# Remodelling a nanobody interface on NlpE

## The surface under the binder

The binder, a nanobody, covered a patch of the copper resistance protein NlpE from *Bizionia arctica* where several strands met a neighbouring loop. The strands offered a greasy, aromatic-rich hollow. The loop beside it was more polar and carried exposed backbone, along with an acidic side chain. Structures and binding effects alike were computed, not measured, and could be wrong.

Target sequence: MLIGILFISCDKNDDEPSDCGCNSETNYTITETDSLIGKIYYRSQNSTYNNLYSIIYKEVQYSNSSTFMIVCNEDFLNNEFEDIKNSGESVEVKFSGDLKSICEKPNGPADISYYRIILTSIERL

Starting binder sequence: QVQLQESGGGSVQAGGSLKLSCAASGRTLSTRAVGWFRQAPGQDREFVATIDRFEGTDYADSVKGRFTISRDNAKNTGYLQMNSLKPEDTAVYYCAAYSPKSRGDLNDADYWGQGTQVTVSS

Structure prediction before any mutation:
Amino acid sequence: MLIGILFISCDKNDDEPSDCGCNSETNYTITETDSLIGKIYYRSQNSTYNNLYSIIYKEVQYSNSSTFMIVCNEDFLNNEFEDIKNSGESVEVKFSGDLKSICEKPNGPADISYYRIILTSIERL
Amino acid sequence: QVQLQESGGGSVQAGGSLKLSCAASGRTLSTRAVGWFRQAPGQDREFVATIDRFEGTDYADSVKGRFTISRDNAKNTGYLQMNSLKPEDTAVYYCAAYSPKSRGDLNDADYWGQGTQVTVSS
Repeated sequence: MLIGILFISCDKNDDEPSDCGCNSETNYTITETDSLIGKIYYRSQNSTYNNLYSIIYKEVQYSNSSTFMIVCNEDFLNNEFEDIKNSGESVEVKFSGDLKSICEKPNGPADISYYRIILTSIERL
Repeated sequence: QVQLQESGGGSVQAGGSLKLSCAASGRTLSTRAVGWFRQAPGQDREFVATIDRFEGTDYADSVKGRFTISRDNAKNTGYLQMNSLKPEDTAVYYCAAYSPKSRGDLNDADYWGQGTQVTVSS
């Protein structure tokens, strides 16, 4: 009778969110009424998160601090940003979404903060 | 209106530590950047540190590695942990809060506290 073996594996790590990344708990929710503006660009450099879209957010002008929000759900962009992928430029967007912790911080300046973002709205300005 | 009240200032020997608090009332800080500035006698007010709503931080070069800005949105309070204090850190320290809708200038915060004295003796 081998029935008792099946109970061992059901309790471990099932449906628990990861500690980090796109399938982790939300740290911050950005709503449409927050009216936040950032610059979306395509990461084409050889790095941990290259070949992904990211939004640069700077809340206070002339500070050295910036927050980079690396997009999780790129299908949400619906190919509306292919032009900046090819040109290497950035454009302003109004956006909303859920910020998640990053798993592996890219090499870069110490005053850059990183999150992952699951977008819930985006509007090219 | 946001009203800001600093606390935690005082006198300490060089090499010591202090933690400043900035309690806000009237409106929430959770959608605002918070800053710390300081002014020594006969000098212009200078930037010390900022923390944005997503906890991104910036520091003046003179305090990097020694000071840590933080926030507790549940308590509507910002903090400045000051370690390895030097006599040059002697100043009145001001808390500042920025507009939630403005990408305003670092030196042009909407609200300022009254200040708290920090004195570091050699």

Residues are numbered sequentially along each chain, not by an antibody scheme. In the starting model, the binder's F54, in CDR2, filled the hollow between the target's Y28, I30, L36, Y57, M69, L99 and Y115. Beside it, the binder's R53 formed a salt bridge with the target's E59. CDR3 ran along the target's loop, where the backbones of G104 and L106 hydrogen-bonded with that of Q61.

## CDR2 over the strands

Trial 1 tested G56Y, in the binder's CDR2. As I see it, G56Y was a large predicted loss for binding. The original glycine made only slight contact with the target's S65 and S113. The tyrosine variant gave no dependable pose, so its new contacts could not be read. A bulky ring was probably too large for a place where glycine had left little to accommodate.

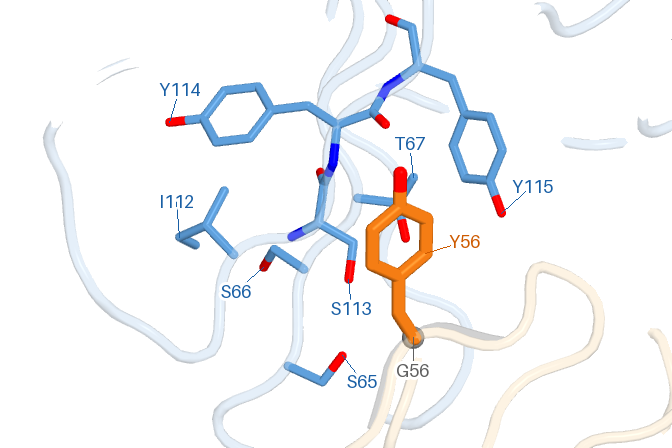
The G56Y variant laid onto the earlier design's pose, with the old side chain in gray, the new one in orange and target residues including S65, S113 and Y115 in blue. In every panel, a dashed line is a polar contact in that particular model; some don't hold up in repeat predictions, and the text doesn't count them.

Trial 2 returned to the starting design with F54R. With this swap, binding came out far weaker than for the current lead, by prediction. F54 had lain against the target's hollow, and its backbone had hydrogen-bonded to Y115. No trustworthy placement emerged for the arginine. A positive charge was likely a poor match for such greasy, aromatic surroundings.

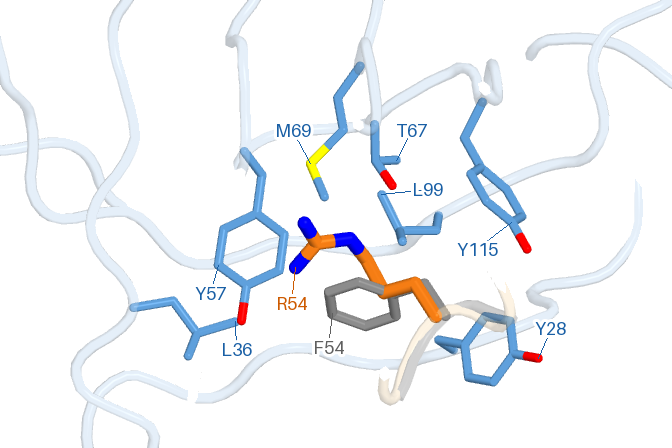
The F54R variant laid onto the earlier design's pose, with target residues Y28, L36, Y57, M69, L99 and Y115 among those drawn.

Trial 3 made the swap D52Y, still on the starting design. The change seemed to hurt badly in the prediction. D52 had rested against the target's E59 despite their like charges. Tyrosine removed that clash and touched E59, V60 and S65, but the binder's R53 exchanged its salt bridge with E59 for one with D34, and D58 lost its packing against S63. The larger ring may have cost more by disturbing its neighbours than it earned itself.

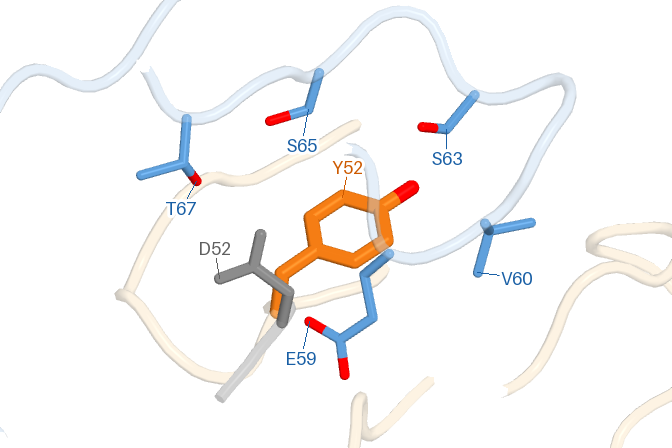
Close-up of D52Y, with target residues E59, V60, S63, S65 and T67.

## CDR1 and the tip of CDR3

Trial 4 placed A33S in CDR1 of the starting design. The A33S variant, modelled in complex with the target, was seemingly a much weaker binder. Alanine had packed on the target's E59, whereas serine made only glancing contact with E59 and V60. R53 lost its packing on E59 and its backbone hydrogen bond there, and F54 no longer packed on Y115. The added hydroxyl showed no hydrogen bond to the target, so it may have brought polarity without a partner.

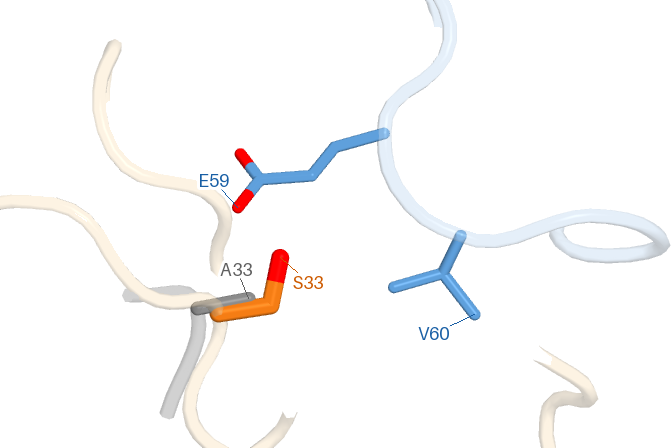
Close-up of A33S, with target residues E59 and V60.

Trial 5 tried D105Y, near the tip of CDR3, on the starting design. As I see it, D105Y was a predicted gain for binding, and it became the current lead. The aspartate had packed only on the target's Y62, while the tyrosine covered both Q61 and Y62. Elsewhere, A33's backbone gained a hydrogen bond to E59, and D58 gained one to S63. The aromatic ring probably suited this spot by offering more contact surface than the short, charged side chain.

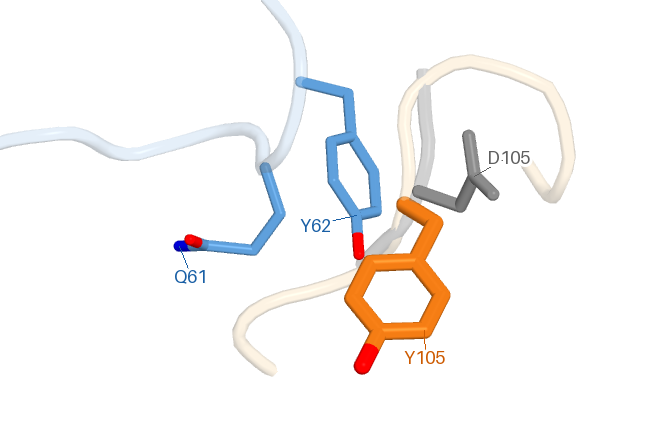
Close-up of D105Y, with target residues Q61 and Y62.

## The S63–N64 edge and the CDR3 arginine

Trial 6 added D58L, in CDR2, to the D105Y lead. With D58L, predicted binding came out far weaker than for the current lead. D58 had hydrogen-bonded to the target's S63 and to the backbone of N64, though it also sat near the like-charged D111. Leucine kept only packing on S63. In CDR3, L106 lost its backbone bond with Q61 and its contact with Y62. Leucine's inability to hydrogen-bond through its side chain was a likely part of the cost.

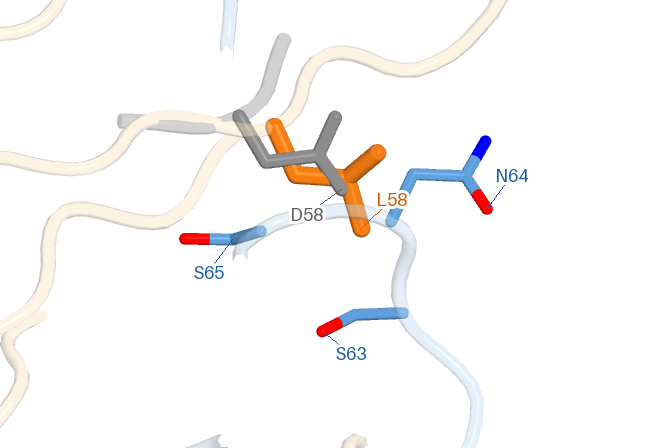
Close-up of D58L, with target residues S63, N64 and S65.

Trial 7 made R103E, in CDR3, on the same lead. The change seemed to hurt, and the predicted loss was large. The arginine had packed on the target's Q61 and formed a salt bridge with E92. Glutamate instead set a like charge near E92, which probably replaced attraction with repulsion. D58 exchanged its bond with S63 for one with N64, and L106 again lost its contacts with Q61 and Y62.

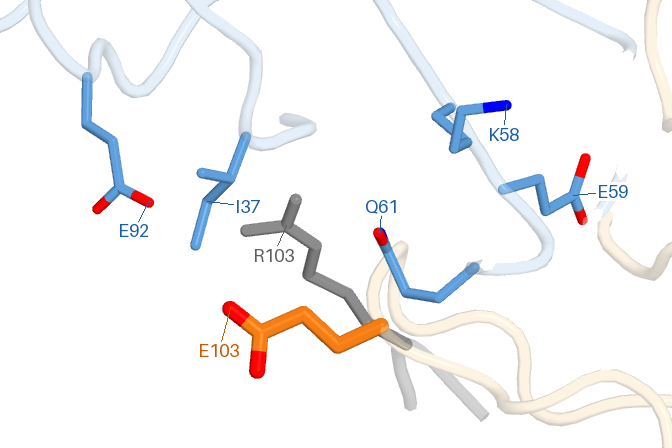
Close-up of R103E, with target residues I37, K58, E59, Q61 and E92.

Trial 8 put R103Y at that position, once more on the D105Y lead. The R103Y variant, modelled in complex with the target, was seemingly a far weaker binder. Tyrosine packed on the target's I37, but the arginine's contact with Q61 and salt bridge with E92 were gone, as was L106's packing on Y62. A neutral ring could not replace the lost charge pairing, which may explain the drop.

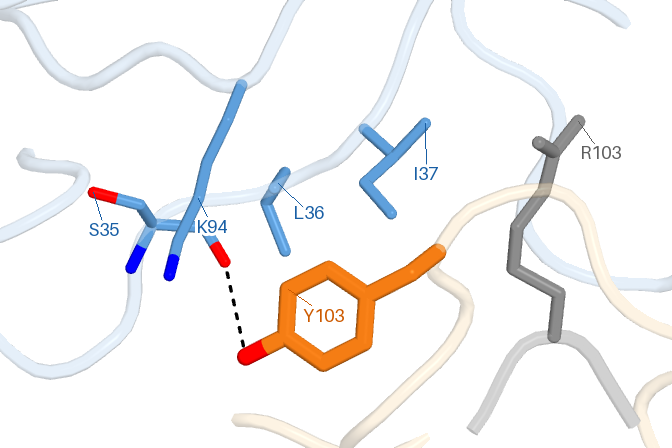
Close-up of R103Y, the old binder laid onto the new pose, with target residues S35, L36, I37 and K94.

## Across CDR3 and back to D58

Trial 9 tested Y98F, in CDR3, on the D105Y lead. As I see it, Y98F was a heavy loss for predicted binding. The swap removed only a hydroxyl, and the ring even added Y62 to its existing contact with the target's V60. N107 also gained a hydrogen bond to the backbone of E59. Against this, G104 lost its backbone bond with Q61, and R53 lost its packing on E59. These mixed contacts did not account for so large a fall.

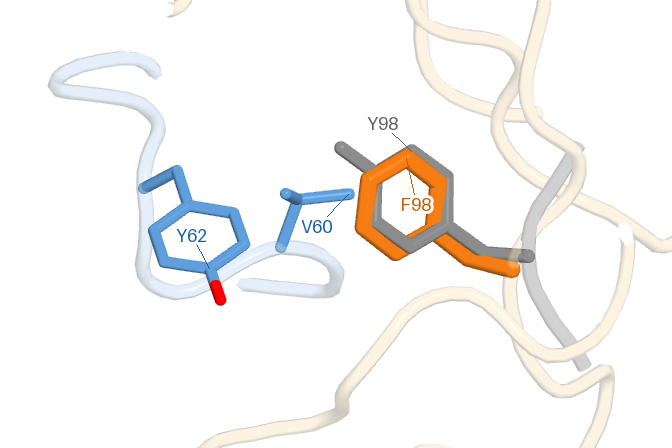
Close-up of Y98F, with target residues V60 and Y62.

Trial 10 brought D58E to the D105Y lead. With D58E, binding was predicted to be much weaker than for the current lead. Glutamate kept the packing on the target's S63 and N64 and the hydrogen bond to N64's backbone, but it lost the bond with S63. The charge was unchanged, so the extra length was the likelier problem.

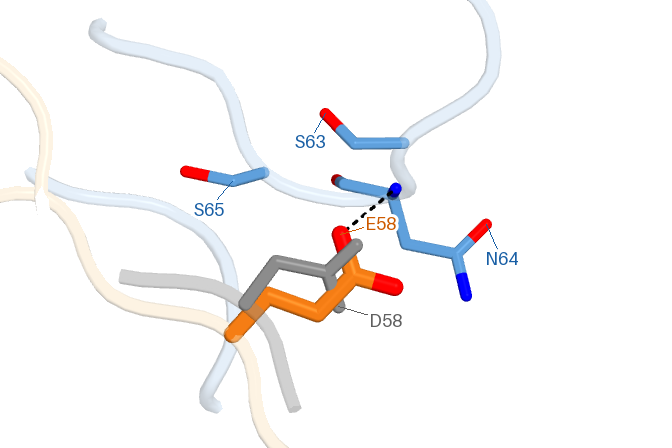
Close-up of D58E, with target residues S63, N64 and S65.

Trial 11 tried K101V, in CDR3, on the same lead. The change seemed to hurt, again by a wide predicted margin. Lysine had only grazed the target's T33, and valine only grazed E59. The one other recorded loss was D58's bond with S63. The contacts offered no convincing explanation.

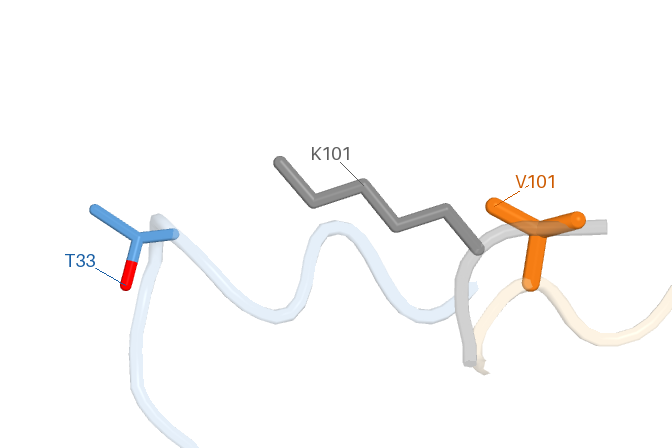
Close-up of K101V, with target residue T33.

Trial 12 introduced G104I, in CDR3, beside Y105. The G104I variant, modelled in complex with the target, was seemingly a stronger binder, and D105Y+G104I became the current lead. The backbone bond with the target's Q61 survived and was joined by one with E59, while the new side chain packed on E59 and V60. S102 also gained a hydrogen bond to I37's backbone. These gains came despite A33 and R53 losing their packing on E59, and D58 its bond with S63. Isoleucine probably helped by giving V60 a greasy partner where glycine had no side chain.

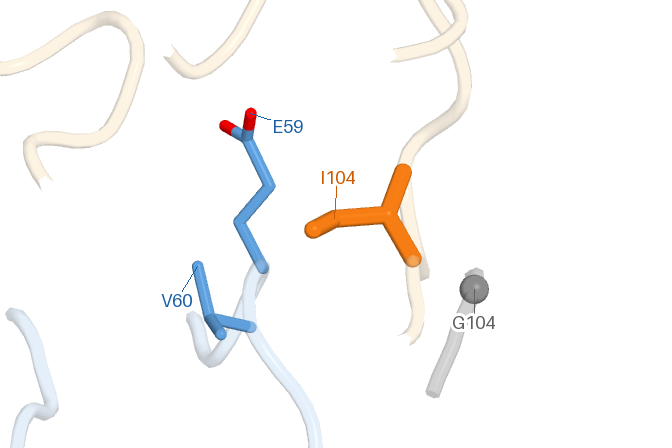
Close-up of G104I, with target residues E59 and V60.

## The hollow and its flanks

Trial 13 placed F54W on the D105Y+G104I lead. As I see it, F54W was a large predicted loss for binding. Phenylalanine had again filled the target's hollow, with its backbone bonded to Y115. The tryptophan variant yielded no reliable pose. Since it was also aromatic, its greater size was the more plausible fault.

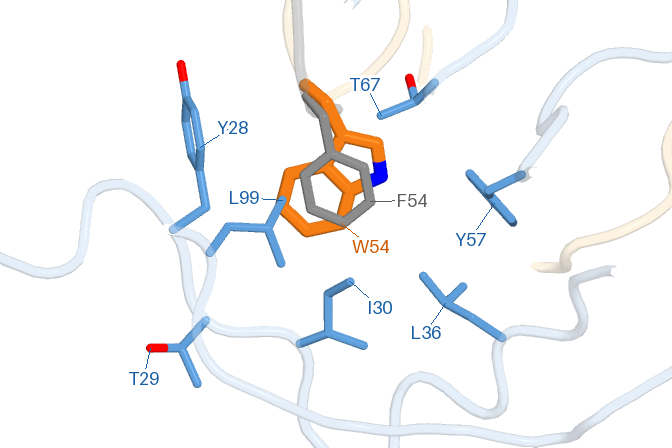
Close-up of F54W, with target residues Y28, I30, L36, Y57, T67 and L99 among those drawn.

Trial 14 tested D58S on that same lead. With D58S, predicted binding came out about equal to the current lead, which stayed unchanged. Aspartate had packed on the target's S63 and N64 and bonded to N64's backbone. Serine made only light contact with S63, N64 and S65, and R53's backbone lost its bond to E59. Those losses would have suggested a decline, so the contacts did not explain the tie.

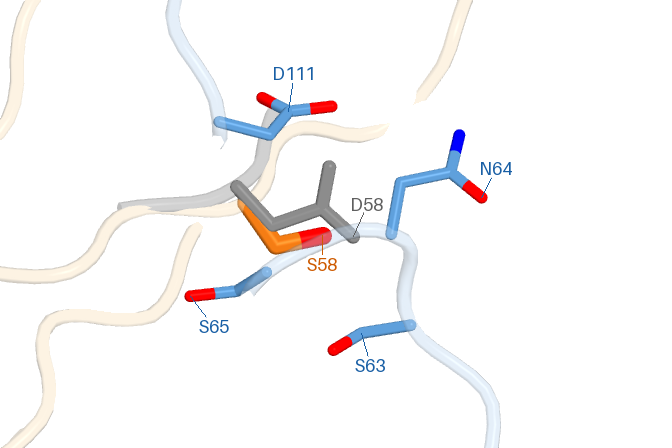
Close-up of D58S, with target residues S63, N64, S65 and D111.

Trial 15 made R103L, also on the D105Y+G104I lead. The change seemed to hurt, with a large predicted loss. Both side chains packed on the target's Q61, and the salt bridge with E92 was already absent from this lead's contacts. T57's backbone lost its bond to S65, while D58 gained one with N64. Losing the arginine's positive charge may have mattered, but the contacts alone did not settle it.

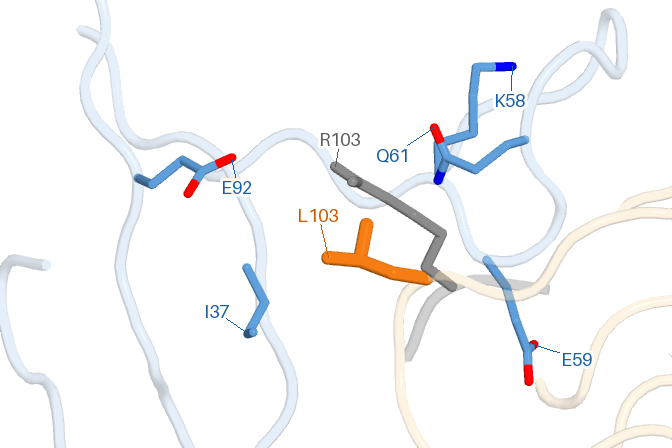
Close-up of R103L, with target residues I37, K58, E59, Q61 and E92.

## The completed interface

The best design overall was the starting nanobody carrying D105Y+G104I, predicted to bind far better than the start.

Final binder sequence: QVQLQESGGGSVQAGGSLKLSCAASGRTLSTRAVGWFRQAPGQDREFVATIDRFEGTDYADSVKGRFTISRDNAKNTGYLQMNSLKPEDTAVYYCAAYSPKSRIYLNDADYWGQGTQVTVSS

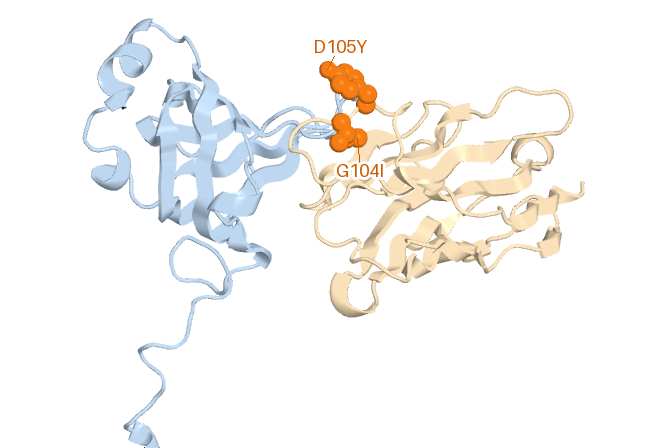
The whole final complex, with the target in pale blue, the binder in pale orange and the side chains that differ from the start shown as orange spheres.

## What this target wants from a binder

The predictions favored a phenylalanine at position 54 to fill the target's hollow; charged arginine and larger tryptophan both fared badly. Beside it, they favored keeping G56, D52 and the small A33, although each was tested with only one replacement.

Along the target's loop, they favored an aromatic tyrosine at 105 against Q61 and Y62, and a greasy isoleucine at 104 against V60. Each earned its gain as a single swap, though I104 was tested only with Y105 present. Arginine was favored at 103, where acidic, aromatic and greasy replacements all lost heavily.

At 58, facing S63 and N64, a short polar side chain looked best: aspartate and serine came out level, while leucine and the longer glutamate did not. Y98 and K101 were also better left alone, for reasons the contacts did not reveal.